The target is an HTH araC/xylS-type domain-containing protein from Alphaproteobacteria.

Target sequence: MVAYNFQAQFAPDVESGRKRQTIRRDGKRRHARPGEAVQLYTGMRTKGCRQLGTGICTTSTYCAIREDGITLGNHPKVNIAEFARADGFRDFDHMKQWFRETHGLPFTGRLIAWEPQSS

Starting nanobody, numbered sequentially along the chain: QVQLQESGGGLVQAGGSLRLSCAASGSIRDFLVVGWYRQAPGKEREFVAGINVFGYTRYADSVKGRFTISRDNDTVYLQMNSLKPEDTAVYYCAADSTLFTFRREDMDYWGQGTQVTVSS

This is the structural model for those sequences.
Amino acid sequence: MVAYNFQAQFAPDVESGRKRQTIRRDGKRRHARPGEAVQLYTGMRTKGCRQLGTGICTTSTYCAIREDGITLGNHPKVNIAEFARADGFRDFDHMKQWFRETHGLPFTGRLIAWEPQSS
Amino acid sequence: QVQLQESGGGLVQAGGSLRLSCAASGSIRDFLVVGWYRQAPGKEREFVAGINVFGYTRYADSVKGRFTISRDNDTVYLQMNSLKPEDTAVYYCAADSTLFTFRREDMDYWGQGTQVTVSS
């Protein structure tokens, strides 16, 4: 079981089930594997910590965000606009700017996707 | 425009086997997920099995151990063993290019369906 924290701006979409994926940097904490339970939170380091829901991981694969596009494992095509919306952004320009400002580009890490369990 | 086509349905006796196939007019590999759903008369369409582009599979509890979903470059298959009369339904292939879930409501592409009838 792996827990993921979400910024307040993404929390409504995660709670509603519109956002079912996140893109995270690889680090000391391991990421969920397919079939593994995920727990979804906002405000994890605060008194406002709240569970947004739970899910079962369906995908955990390499992901890179670049100025010119998105790499997703070895998948040959990525619908960039739809991918950005699935991740909680208006479009790819919005996603690209957010990643540029927050982490820098190119960003490399992992896509974690889940099927919601609790609505 | 992408079209999905099921094949392999038919009439079989209980305990028998069938293999369903789902092909796309383009490439089945362009989808993030492909699933099989079934609908018996008067019932809602229900999830049977799914596979994603990276090989993760999921099964409804009612078919675990009896059904196997698999794929090659061009086709997704559903091998159905130890068939029971309650498996009788129209079986639909569905796919999505956007989300990594198997929820019926999230599937954008559907085939026409193939009838599977299991006689006792």

All structures and binding outcomes here are computed predictions, not assay measurements.

Problem: What does R58F/F100D do to the starting nanobody?

Solution: The predicted effect is strongly negative, and no reliable pose emerges. In CDR2, R58 forms a salt bridge with target E115, which phenylalanine cannot make. In CDR3, F100 rests against target T59, L72, L111 and A113, a largely nonpolar patch ill-suited to aspartate. Either mutation could be responsible.

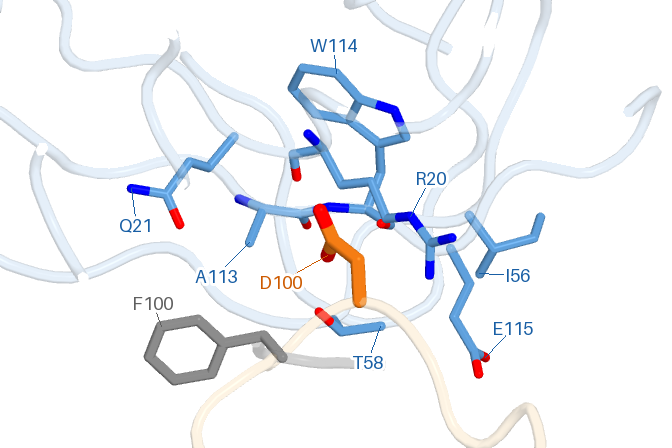
F100D, overlaid on the earlier pose near target T58 and A113, with the old side chain gray, the new one orange and target residues blue. The close-ups each come from a single predicted structure, whose polar contacts are dashed; the text counts only contacts that most of the models share.

Problem: How does D30S in CDR1 compare with the starting design?

Solution: Predicted binding is weaker. D30 pairs with target K77, and neutral serine gives up that charge attraction. This is a plausible cause, though the variant's placement is uncertain.

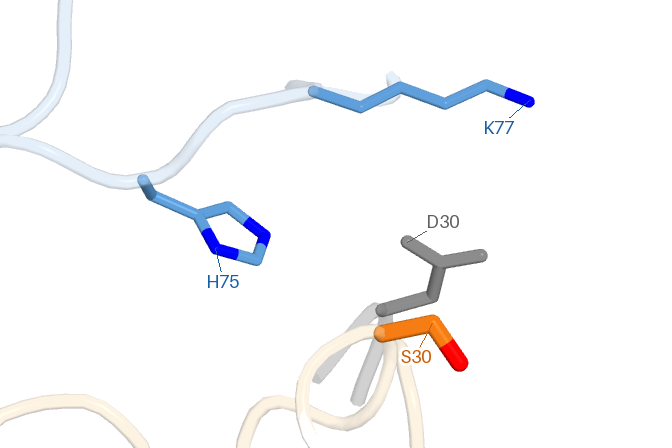
D30S beside target H75 and K77.

Problem: What happens with F54W in CDR2?

Solution: Predicted affinity is lower. F54 lies against target T59, T61, L72, G73 and H75. The larger ring may fit poorly in this design, but there is no dependable pose to check.

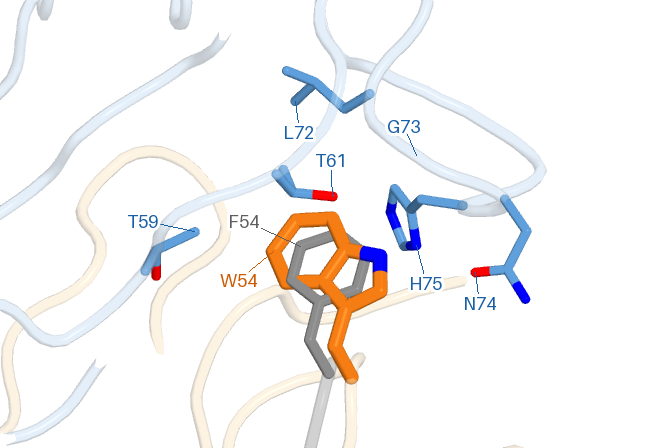
F54W near target T59, T61, L72 and H75.

Problem: How does L32Y/T98V, spanning CDR1 and CDR3, fare?

Solution: The pair is predicted to be helpful and becomes the current lead. L32 touches target H75, whereas Y32 also reaches target L72. V98 sits against the target's helical E82, as threonine does. The tyrosine's broader contact may explain the gain, but neither mutation is tested alone.

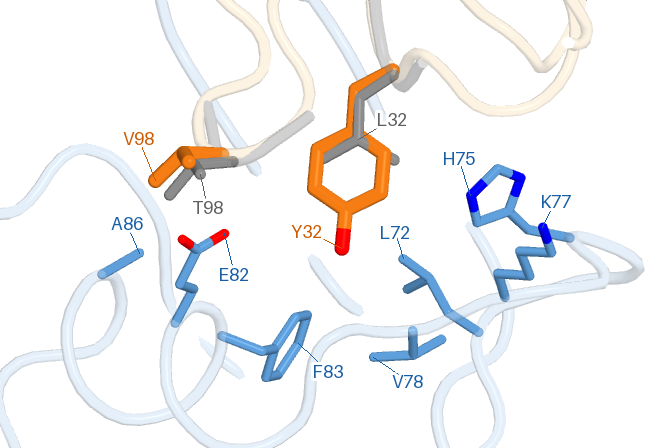
L32Y/T98V near target L72, H75 and E82.

Problem: What does F100D alone do to the current lead?

Solution: It is predicted to be very harmful, leaving no trustworthy pose. F100 covers target L72, L111 and A113 while its backbone hydrogen-bonds to target T58. Aspartate probably loses that packing and resists burial of its charge. This could also account for the first trial.

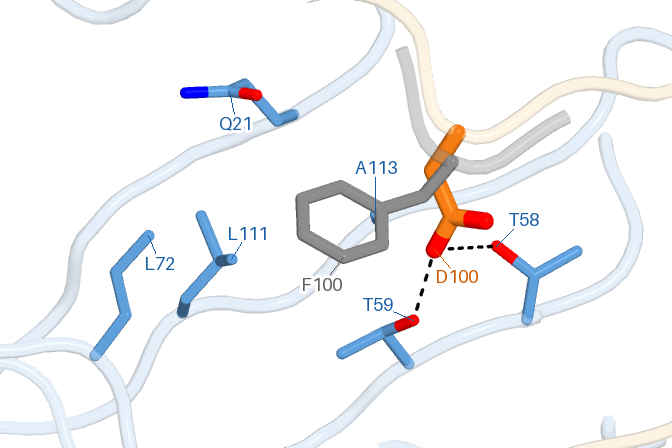
F100D near target T58, L72, L111 and A113.

Problem: What follows from F54N/S97A?

Solution: Predicted binding is much weaker, and the pose is unresolved. Small, polar asparagine replaces a ring lying across target T59, T61, L72 and H75. In CDR3, S97 only grazes target E82, so losing the ring is the likelier cause.

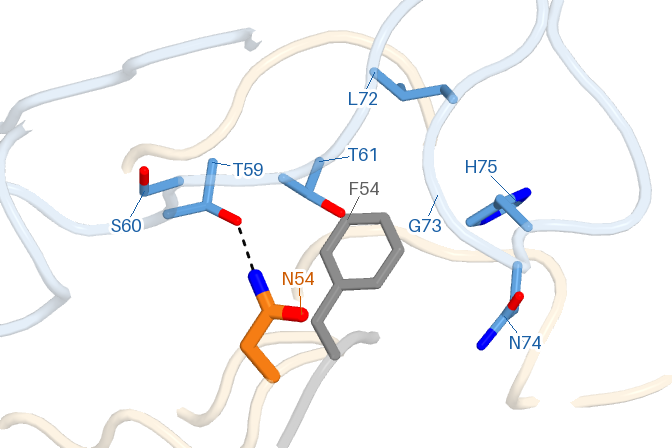
F54N near target T59, T61, L72 and H75.

Problem: What is the effect of T101P in CDR3?

Solution: The variant is predicted to bind far more weakly and has no convincing pose. T101 hydrogen-bonds to target R20 and contacts target E115. Proline lacks the hydroxyl and constrains the backbone, which may distort the loop next to F100.

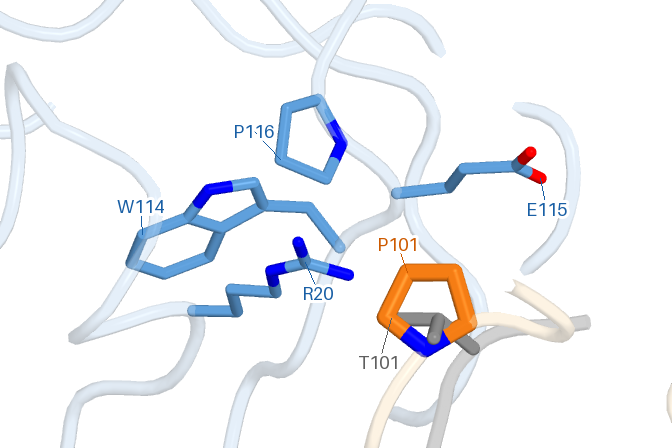
T101P between target R20 and E115.

Problem: How does R103Y in CDR3 perform?

Solution: Predicted affinity is much lower. R103 lies against target E115 but close to the like charge of target R20. Tyrosine removes that repulsion and rests on R20, yet the binder's D30 loses contact with target K77, and its F54 with target L72 and H75. These distant losses suggest a shifted fit.

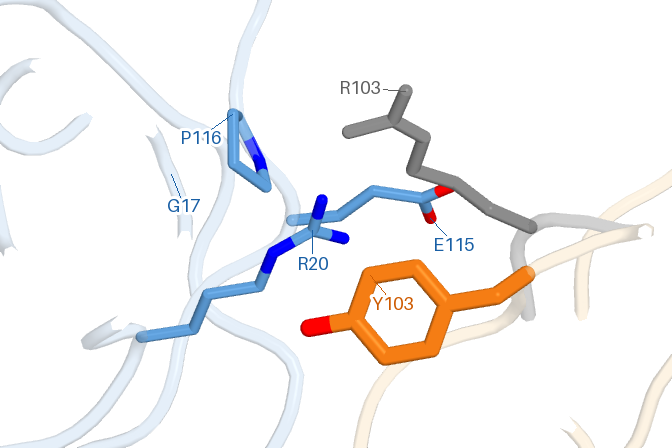
R103Y near target R20 and E115.

Problem: What does V98A/F100P do?

Solution: Its predicted effect is strongly negative. A98 still touches target E82. P100 keeps the backbone bond to target T58 and contacts target R20 and A113, but leaves target T59, L72 and L111. New hydrogen bonds elsewhere apparently cannot compensate, and the binder's D108 now approaches the like-charged target E82.

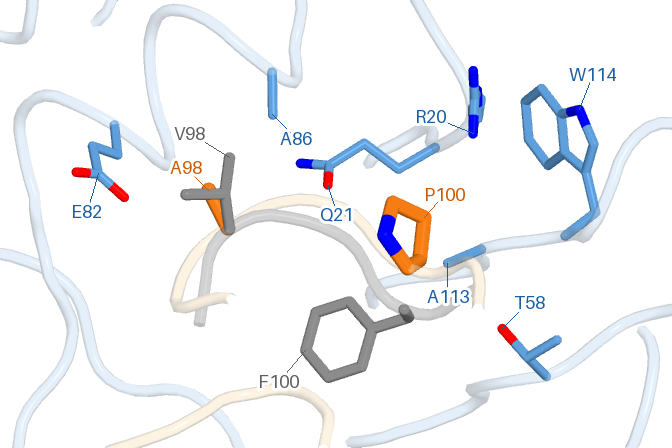
V98A/F100P near target R20, T58, E82 and A113.

Problem: How does Y32S/F100T compare with the current lead?

Solution: The pair is predicted to be harmless, with no clear gain, so the current lead stays. S32 trades packing against target L72 and H75 for a hydrogen bond to H75. T100 hydrogen-bonds to target R20 and contacts target A113 and W114. These new contacts may offset the lost rings, so phenylalanine is not indispensable at binder position 100.

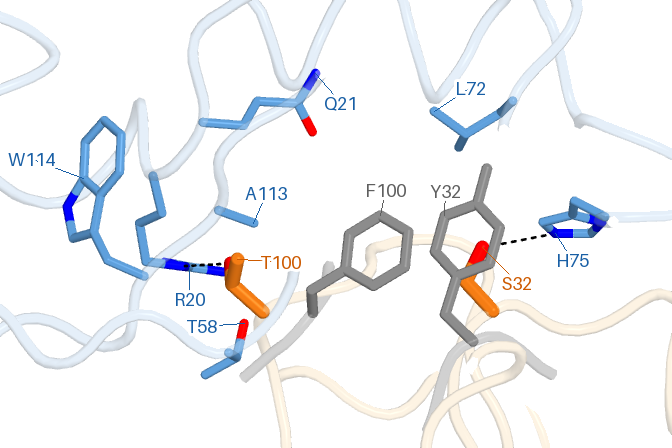
Y32S/F100T near target R20, H75, A113 and W114.

Problem: What comes of V53S/F54W in CDR2?

Solution: This variant is predicted to bind more tightly and becomes the current lead. S53 replaces valine's nonpolar contact with target H75 with a hydrogen bond. W54 keeps the ring contacts and adds a hydrogen bond to target T61. The binder's D30 backbone also bonds to target H75, while its N52 loses a bond to target T59. Since F54W alone lowers predicted affinity in the starting design, tryptophan may depend on its smaller neighbor, on L32Y/T98V, or on both.

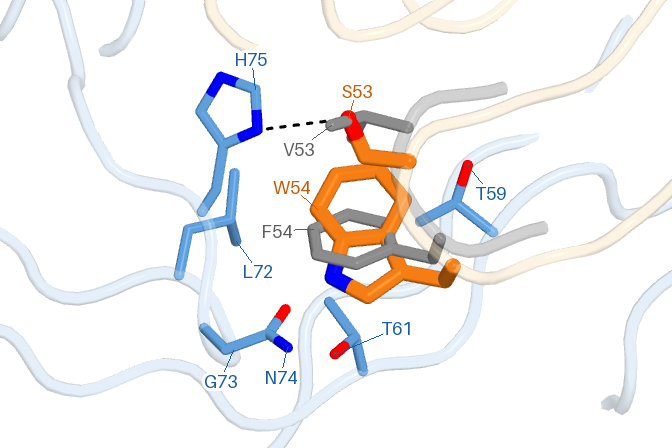
V53S/F54W near target T59, T61, L72 and H75.

Problem: What is the result of R29Y/T101V?

Solution: Predicted binding is far weaker. In CDR1, R29 only brushes target H75 and P76. The backbones of Y29 and binder F31 bond to target H75, displacing the D30 bond. V101 touches target E115, as threonine does. The contacts do not clearly explain so large a drop.

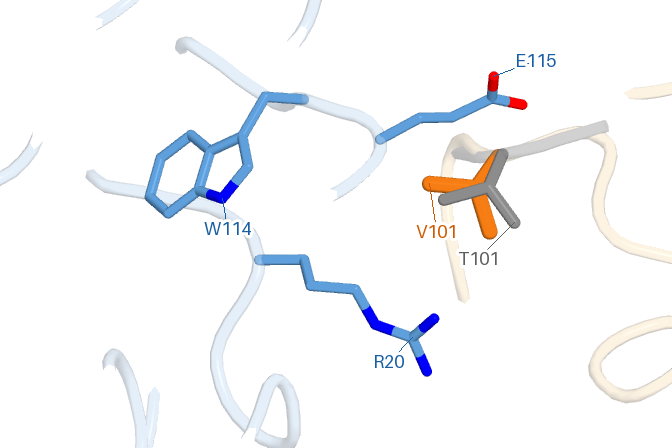
T101V near target R20, W114 and E115.

Problem: How does D30N/R58Y fare?

Solution: It is predicted to be very harmful, with no credible pose. Both mutations remove salt bridges, from D30 to target K77 and from R58 to target E115. Neutral replacements probably cannot match those attractions, though their separate costs are unknown.

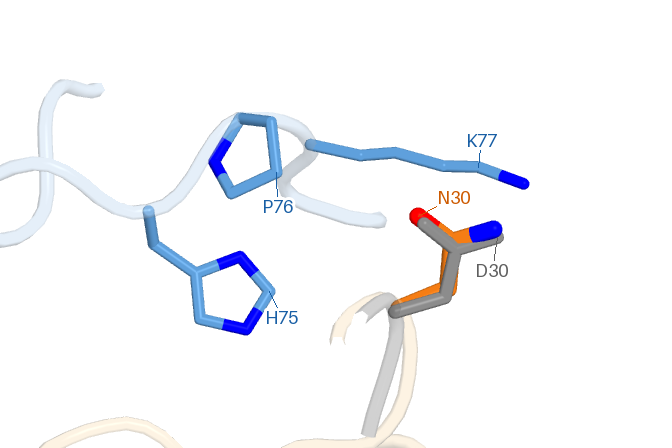
D30N near target H75, P76 and K77.

Problem: What does T101S do?

Solution: The predicted effect is strongly positive, and this becomes the current lead. Serine has less contact with target E115 than threonine, but its binder neighbors gain: L99 meets target R20, and F102 rests on target T58 and makes a backbone hydrogen bond to target E115. Meanwhile, binder Y56 leaves target G35 and T58, and V98 leaves target E82. Dropping a methyl group may let CDR3 settle better against the target's strands.

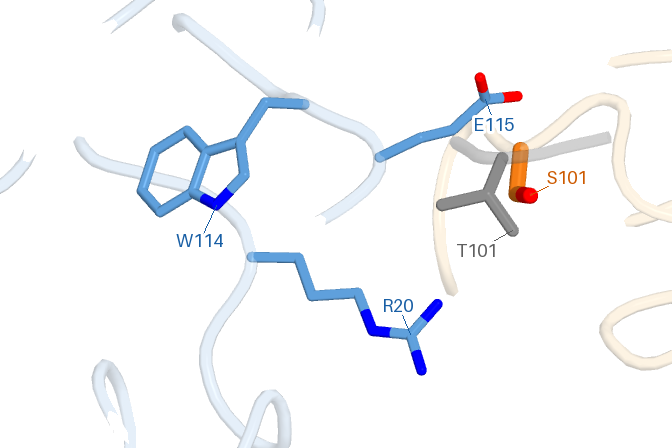
T101S near target R20, W114 and E115.

Problem: What happens with F100I/S101K?

Solution: Predicted affinity is far lower, and the binder cannot be placed reliably. F100 now reaches target F83 as well as T59, L72, L111 and A113, a spread that isoleucine may not cover. Lysine puts a long, positive side chain near target R20, where small serine is favored. Either mutation could contribute.

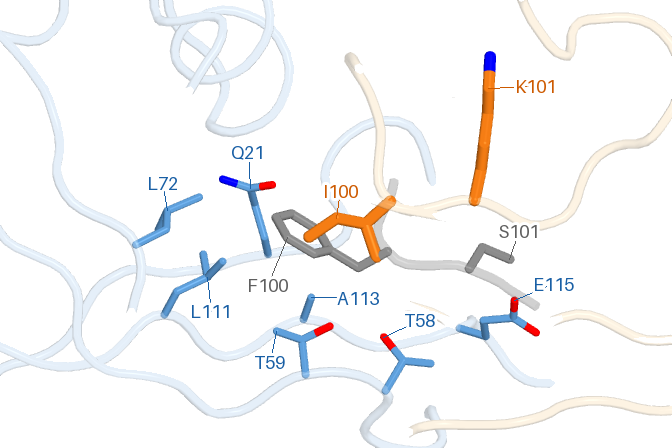
F100I/S101K near target L72, L111, A113 and E115.

Problem: How does R29Y/N52F compare with the current lead?

Solution: The pair is predicted to bind much more weakly. Y29, like arginine, scarcely meets the target. In CDR2, F52 lies against target T58 and T59 but sacrifices asparagine's hydrogen bond to the T58 backbone. Binder W54 swaps its bond from target T61 to T59 and leaves target H75, as does the D30 backbone. The added bulk may displace CDR2, although R29Y is not tested alone.

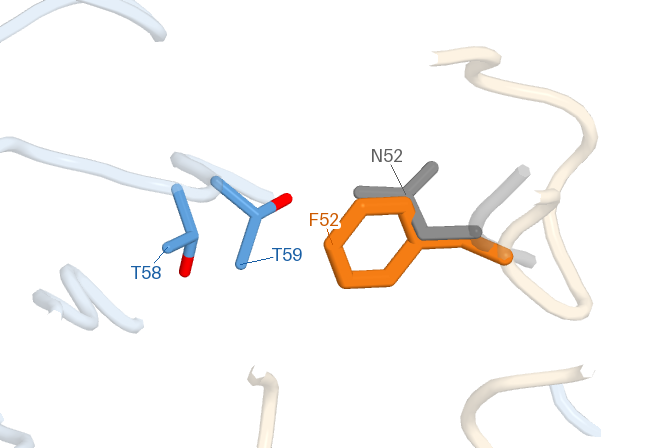
N52F beside target T58 and T59.

Problem: What is the effect of D106Y in CDR3?

Solution: Predicted binding is much weaker. D106 forms a salt bridge with target R20. Tyrosine touches and hydrogen-bonds to that arginine, but binder L99 loses contact with it. A negative charge appears to suit R20 better.

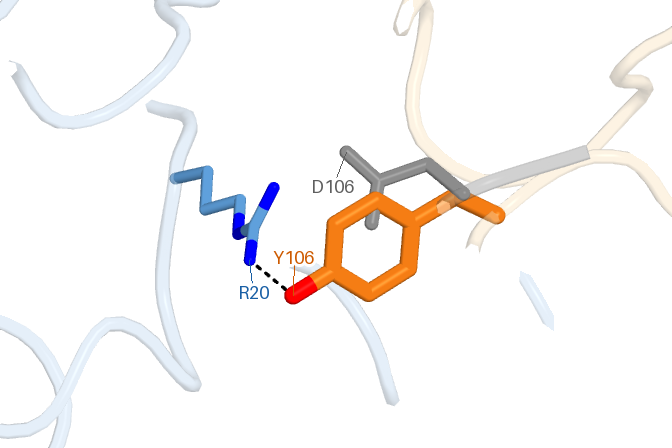
D106Y beside target R20.

The best design overall carries L32Y/V53S/F54W/T98V/T101S. It has a confidently modelled interface and is predicted to bind far more tightly than the start.

Final sequence: QVQLQESGGGLVQAGGSLRLSCAASGSIRDFYVVGWYRQAPGKEREFVAGINSWGYTRYADSVKGRFTISRDNDTVYLQMNSLKPEDTAVYYCAADSVLFSFRREDMDYWGQGTQVTVSS

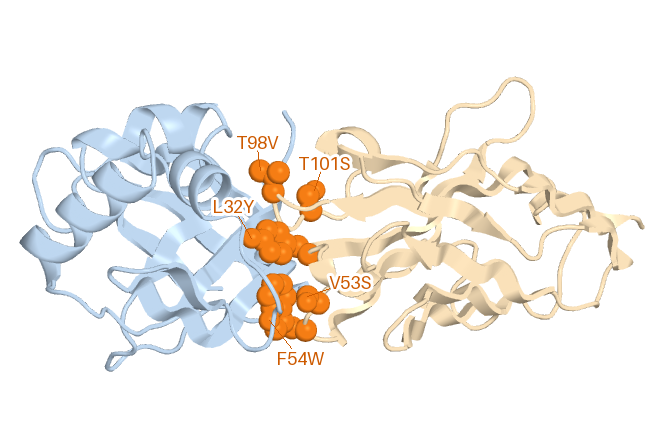
The final complex, with the target pale blue, the binder pale orange and mutated side chains as orange spheres.

The predictions favor a binder that covers the target's strands and H75 loop with aromatic rings: F100 over target L72, F83, L111 and A113, W54 over target T59, T61, L72 and H75, and Y32 against target L72 and H75. Tryptophan is favored only in context, with S53 bonding to target H75, and T100 with S32 is a tolerated alternative. Small polar residues suit binder positions 52 and 101, where N52 bonds to the target's T58 backbone and S101 seems to leave CDR3 room to settle.

The predictions also favor keeping the binder's charges: D106 for target R20, R58 and R103 near target E115, and D30 by the target's H75 and K77. They argue against aspartate at binder position 100, proline at 101 and tyrosine at 103 or 106. On the less certain evidence of paired mutations, they also disfavor proline at 100, a small side chain at 54 and added bulk at 52 or 101.